Nanobody variants against an HAE1 family exporter

The target is an HAE1 family hydrophobic/amphiphilic exporter-1 from Pseudomonadota, or possibly one domain of it.

Target sequence: MIETPRLLLRPHALEDFEPWYAMFSDRELFRFIAVPHLSREDGWNRLLRYAGHWSLLGYGMFAVFDKASGKLIGDVGLADFHRGLGERFDDVPEASWIMARSTHRRGLAAEAVAASHDWLARAHAPARTVCIINPENAASLRLAEKFGYRPFGSTIYKDGAYTMLERPAS

Starting nanobody, numbered sequentially along the chain: EVQLVESGGGLVQPGRSLTLSCAASGFTVSKHTMGWYRQAPGKQRELVAAVFQDHTSWADSVKGRFTISRDNAKNSIYLQMNSLRPEDTALYYCARQELSTSGGGHVWGQGTQVTVSS

Co-folded model of the target and the binder:
Amino acid sequence: MIETPRLLLRPHALEDFEPWYAMFSDRELFRFIAVPHLSREDGWNRLLRYAGHWSLLGYGMFAVFDKASGKLIGDVGLADFHRGLGERFDDVPEASWIMARSTHRRGLAAEAVAASHDWLARAHAPARTVCIINPENAASLRLAEKFGYRPFGSTIYKDGAYTMLERPAS
Amino acid sequence: EVQLVESGGGLVQPGRSLTLSCAASGFTVSKHTMGWYRQAPGKQRELVAAVFQDHTSWADSVKGRFTISRDNAKNSIYLQMNSLRPEDTALYYCARQELSTSGGGHVWGQGTQVTVSS
């Protein structure tokens, strides 16, 4: 569990499913991702996969909570999504950050991304981390750049075009 | 009215080249992700190349052989296809991507046929 000034980050638990699934069903939150709406079954399986990451890899996604309200407001961390995007990308911890729309423009995404990356550096000391971001998603690109991610390529994944970025260990 | 019109398809021998063109009207191509898709008989439509501003992407099956480009003055995109193979045979579509929860929001052209045969 990670505590920041405004956030609490911990691995997902089964009781998180409904608020988590509600956030992942917000179509505006996924406007830059060419992925169909998650069925409840697919959402359930994704939540269980997060537990699998923690158990098998020793790292994974964090559920992000607002300390003041106690509400789930984010899904942030690093994982192995097994996308098959090539040797420079595969088998490297992959960052992902999803924050509820009510939290945007308040610096909460940056706070969660910083906390999750710092945790991974302490726990696993990876030589580098990677991510993919749709080139139209300027906000996520700016956040990635702020944390030292730099473009190294591009790819098509599930009929979406993405910039591939990498961040070396400091 | 938003329209996309493809041209430049045809029958070619393996190893040859073709250039596909897509003329857009009703919107500015440089402000959107534009893509070339293809659909072989009995298969699902797939994205093979895309461009947004100075970012370009390719499917692995065409990487190094296909090049996508944009001419902002003509409001057009192009697909240069080199070293064509029989498996490149397909109906090729130009599209303006609309990233929603489904691909049904894309703006599609009518398609242009490319046939690679000996």

All structures and outcomes here come from computation, not from experiment.

Round 1. F52K changes a CDR2 phenylalanine that rests against the target's P135 and E136. As a result of F52K, predicted affinity decreases sharply. The variant has no reliable binding pose. Lysine could in principle pair with the glutamate, but a flat ring against the proline probably matters more.

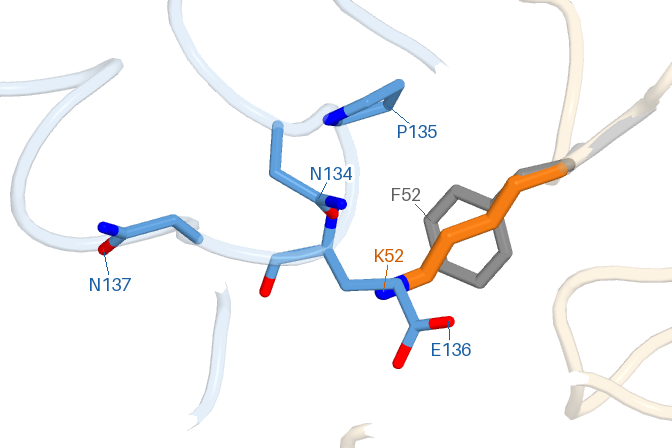
F52K overlaid on the earlier design's pose, with the old side chain gray, the new one orange and target residues N134 to N137 blue. Here and below, any dashes link polar atoms that lie close in one sampled model; some don't hold up in repeat predictions, and the text doesn't count them.

Round 2. T33G removes the side chain of a CDR1 threonine that hydrogen-bonds to target E136 through both backbone and side chain. What happens to modelled binding is that it goes far down. No dependable complex emerges. Glycine lacks the hydroxyl and makes the backbone more flexible, and either change could loosen the hold on E136.

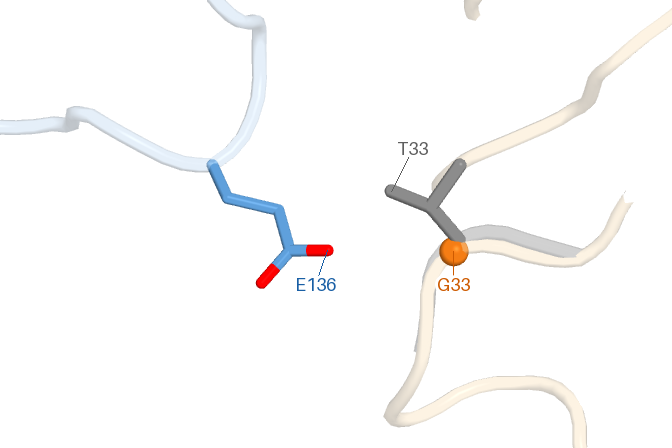
T33G overlaid on the earlier pose, beside target E136.

Round 3. T101D places a negative charge in CDR3, where threonine only grazes target R27. Binding to the target drops steeply, per the model. The nanobody cannot be placed with confidence. A salt bridge to the arginine might have seemed plausible, and the faint original contact does not explain the loss.

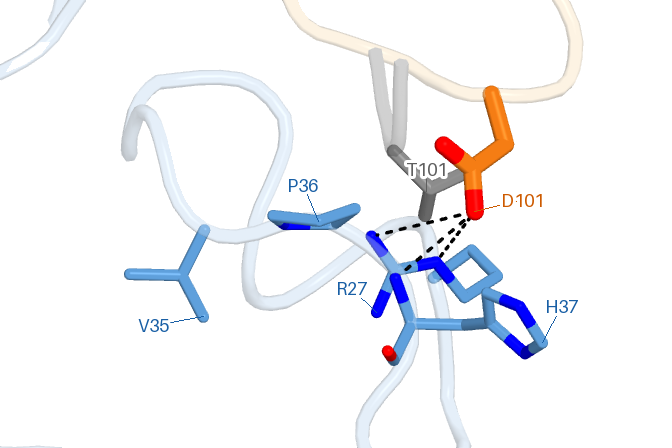
T101D with target R27, V35, P36 and H37.

Round 4. S57Y enlarges a CDR2 serine that lies against target T155 and I156 and hydrogen-bonds to the T155 backbone. Predicted affinity is compromised. The tyrosine reaches target P135, S154, A161 and Y162 and hydrogen-bonds to T163. However, binder L47 loses its backbone hydrogen bond and packing with target D159, and binder H55 leaves target P135. The ring seems to make room for itself at its neighbors' expense.

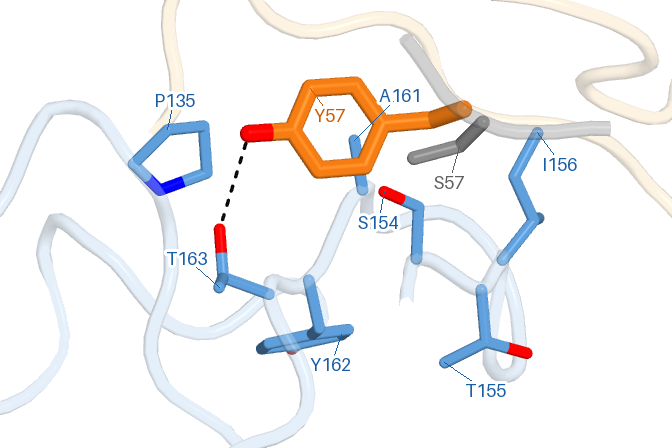
S57Y with target P135, S154 to I156 and A161 to T163.

Round 5. S100E replaces a CDR3 serine that brushes target R31. In the computational screen, this mutation is predicted to weaken binding greatly. There is no trustworthy pose to inspect. As in round 3, a nearby arginine does not make an acidic residue welcome. Repulsion from target E28 is one possible cause.

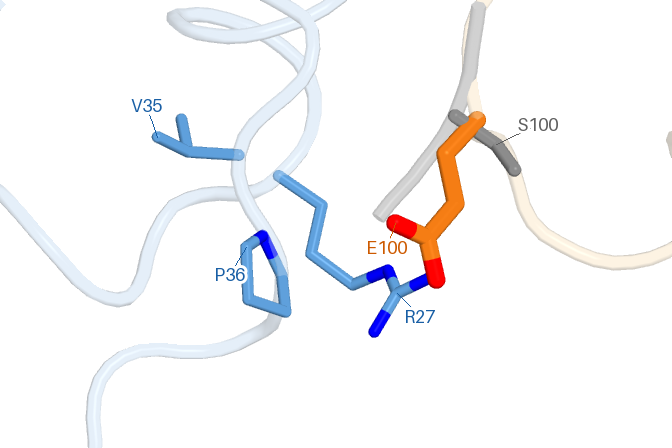
S100E with target R27, V35 and P36.

Round 6. W58R exchanges a CDR2 tryptophan that has only marginal contact with target I156. As a result, predicted affinity increases, and the W58R variant becomes the running best. Arginine touches I156 just as lightly, so direct contacts do not account for the gain.

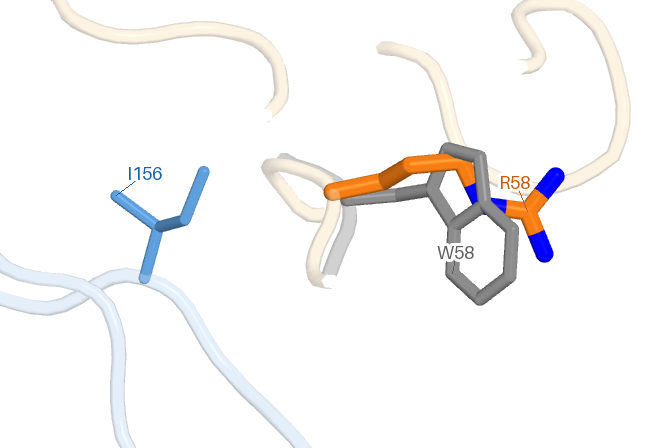
W58R beside target I156.

Round 7. S57L puts leucine in place of the CDR2 serine, which in the running best sits against target I156. Modelled binding goes down a long way. No convincing pose is found. Leucine would ordinarily suit an isoleucine neighbor, so the likely trouble is lack of space.

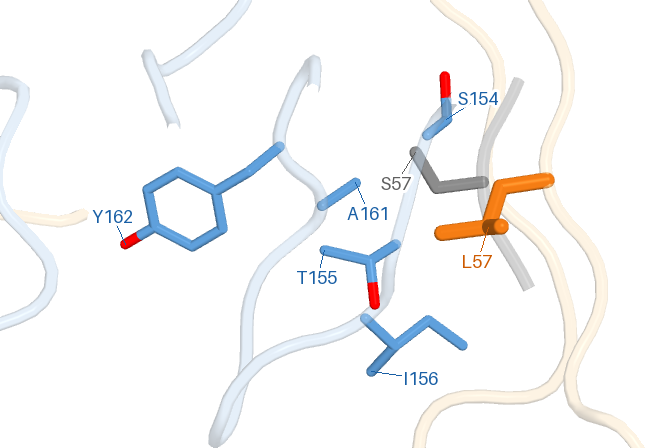
S57L with target S154 to I156, A161 and Y162.

Round 8. T33L substitutes a hydrophobic side chain for the CDR1 threonine that hydrogen-bonds to target E136. Binding falls heavily, per the model. The arrangement of the complex becomes uncertain. Leucine's side chain cannot donate a hydrogen bond, and it may crowd a carboxylate that needs a polar partner.

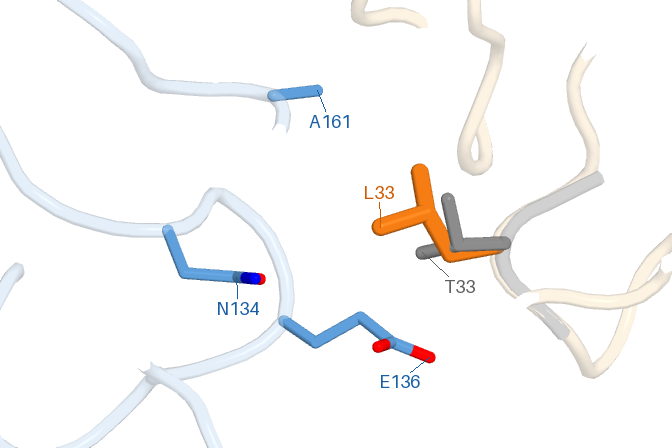
T33L with target N134, E136 and A161.

Round 9. T33K trades the same threonine, and its hydroxyl bond to target E136, for a positive charge. Expected affinity is severely compromised. Again the pose is unresolved. Taken with glycine and leucine, this suggests that the site needs a short, precisely placed donor, which a long, flexible lysine cannot supply despite its complementary charge.

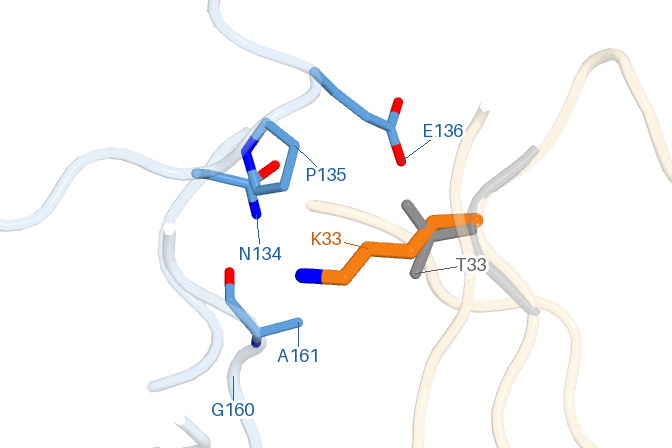
T33K overlaid on the earlier pose, with target N134 to E136, G160 and A161.

Round 10. S57I brings a beta-branched side chain to the CDR2 serine next to target I156. The screen predicts much weaker binding. It gives no credible placement for the nanobody. Isoleucine carries its bulk close to the backbone and probably meets the same shortage of room as leucine.

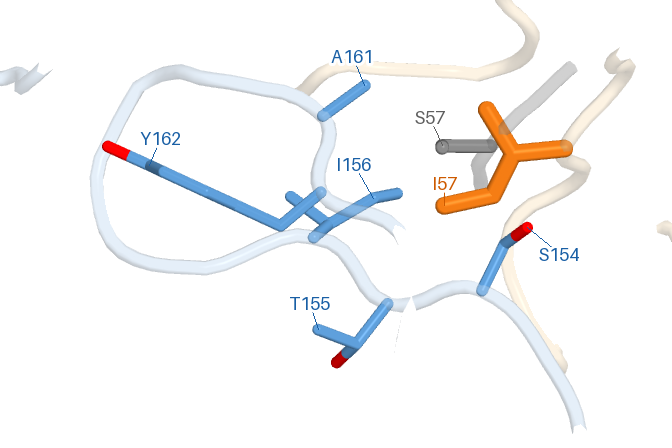
S57I with target S154 to I156, A161 and Y162.

Round 11. T101V swaps a hydroxyl for a methyl group on the CDR3 threonine, which now leans on target R27. With this mutation, predicted affinity roughly holds, and the running best keeps its threonine. Valine preserves the R27 contact, while binder S100 gains a hydrogen bond to target E28 without evident benefit. Given the result with aspartate, a compact, uncharged side chain appears to matter more here than the hydroxyl.

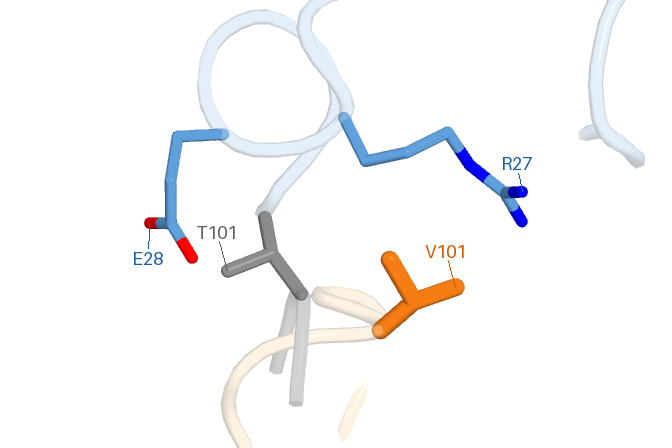
T101V with target R27 and E28.

Round 12. S57Y is now made alongside the binder's R58, replacing the serine that contacts target I156. What happens to computed binding is that it goes down sharply. Unlike in round 4, no reliable pose results. The change next door apparently opens no space for the ring.

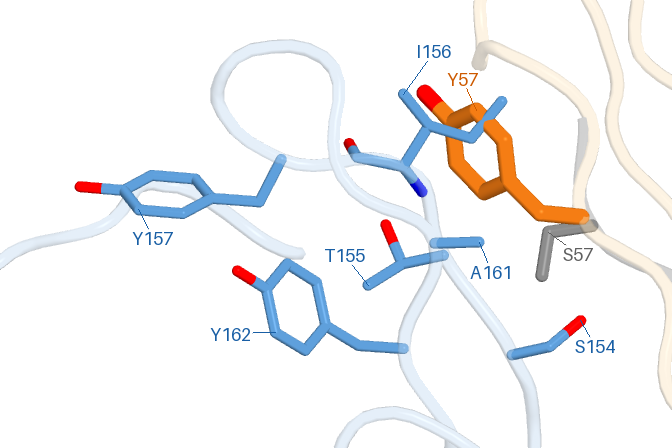
S57Y overlaid on the earlier pose, with target S154 to Y157, A161 and Y162.

Round 13. S57E puts a longer, acidic side chain at the same serine beside target I156. Binding to the target drops greatly, according to the model. The binding geometry is left in doubt. Burying a charge may add a penalty, but greater size is what glutamate shares with the other replacements here.

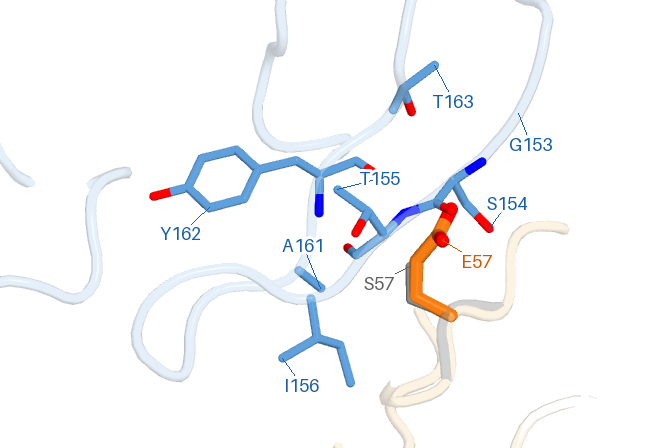
S57E overlaid on the earlier pose, with target G153 to I156 and A161 to T163.

Round 14. L99F introduces an aromatic ring in CDR3, where leucine lies against target F32 and A34. Predicted affinity is improved, and the running best becomes W58R+L99F. Phenylalanine contacts target R31, I33, A34 and D159. Binder Y37 and H106 gain hydrogen bonds to D159, while binder L47 gives up its backbone hydrogen bond and packing there. The ring seems to bridge two target loops and settle the aspartate among new partners.

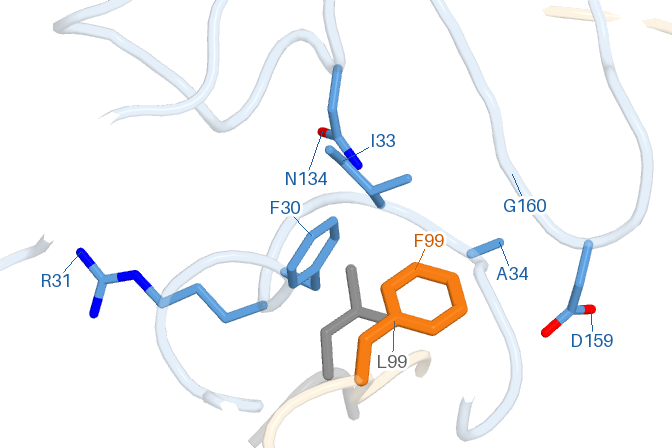
L99F with target R31, I33, A34, D159 and their neighbors.

Round 15. H55M replaces a CDR2 histidine that rests on target P135. In the screen, this mutation is predicted to weaken binding. Methionine keeps that contact and also reaches target S154 and T163, and binder L47 again touches target D159. These added contacts do not explain the decline, though histidine's rigid ring may suit the proline better than a flexible chain does.

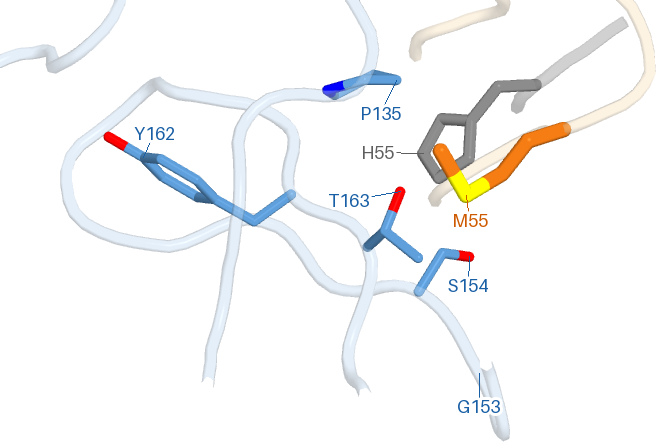
H55M with target P135, G153, S154, Y162 and T163.

Round 16. R58Y changes the CDR2 arginine that skims target I156. As a result of R58Y, computed affinity increases, and tyrosine joins F99 in the running best. It makes only glancing contact with target T155 and I156, too little to explain why it outranks arginine and, in turn, tryptophan. An indirect effect on the shape of CDR2 is possible.

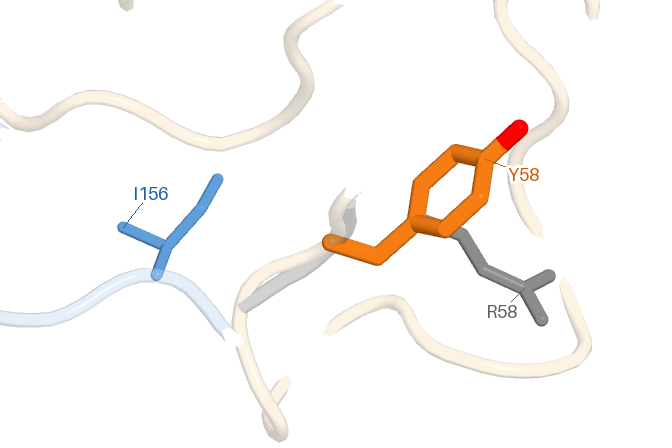
R58Y beside target I156.

Round 17. F99I substitutes isoleucine for the CDR3 ring that touches target R31, I33, A34 and D159. Modelled binding goes down steeply. Isoleucine contacts target R31, F32 and I33 but no longer A34 or D159. Binder Y37 and H106 lose their hydrogen bonds to D159, and binder S102 loses its bond to target E28, although the backbone bond from binder L47 to D159 returns. This largely reverses round 14 and supports the idea that the ring's reach organizes the surrounding bonds.

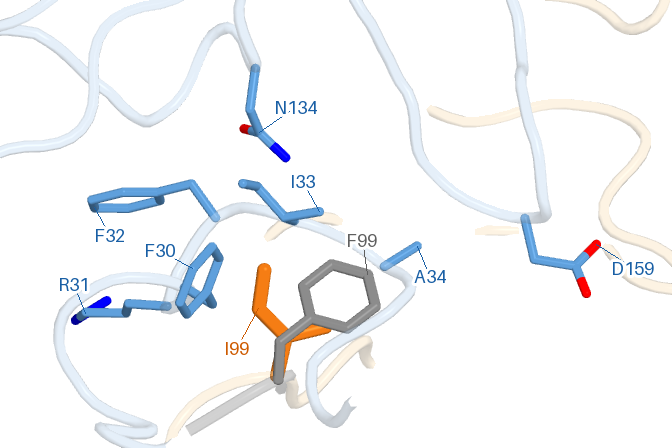
F99I with target F30 to A34, N134 and D159.

Round 18. S57Y is made in the binder carrying Y58 and F99, where the serine nestles against target I156 and A161. Binding drops far below that of the running best, per the model. No dependable pose is obtained. Tyrosine is disfavored in all three backgrounds, which points to a space limit at the site itself.

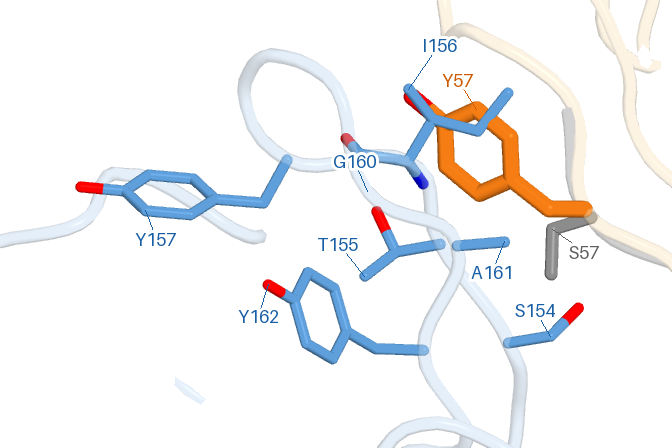
S57Y overlaid on the earlier pose, with target S154 to Y157 and G160 to Y162.

The best design overall is the one from round 16, which differs from the start by W58Y+L99F. It is predicted to bind far better than the starting nanobody, and its interface is modelled with confidence.

Final sequence: EVQLVESGGGLVQPGRSLTLSCAASGFTVSKHTMGWYRQAPGKQRELVAAVFQDHTSYADSVKGRFTISRDNAKNSIYLQMNSLRPEDTALYYCARQEFSTSGGGHVWGQGTQVTVSS

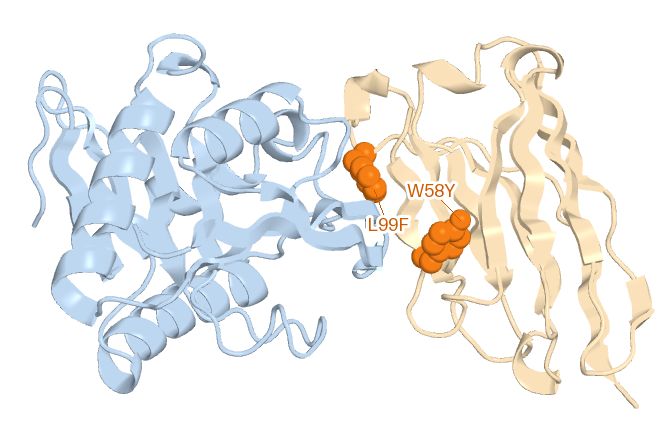
The whole final complex, with the target pale blue, the binder pale orange and the side chains changed by W58Y+L99F as orange spheres.

The predictions favor a binder that holds the target's P135 and E136 with threonine at binder position 33 and rings at F52 and H55. Along the target's S154 to I156 strand, they favor a close approach, with binder T56 making a backbone hydrogen bond to S154 and a small serine at binder position 57. Tyrosine is the preferred residue of those tried at binder position 58, for reasons the contacts leave open.

Around target D159, the predictions favor phenylalanine at binder position 99, reaching across to the target's R31 to A34 loop, together with hydrogen bonds from binder Y37, Q97 and H106. Those three partners, like T56, are never varied, so their roles rest on the modelled structure alone. Small, neutral side chains appear to suit binder positions 100 and 101.

The changes the predictions argue against in the binder are added bulk at 57, loss of the threonine at 33, loss of the rings at 52, 55 or 99, and acidic residues at 100 or 101. Neither a nearby opposite charge nor a larger set of contacts is enough by itself to improve predicted binding to this target.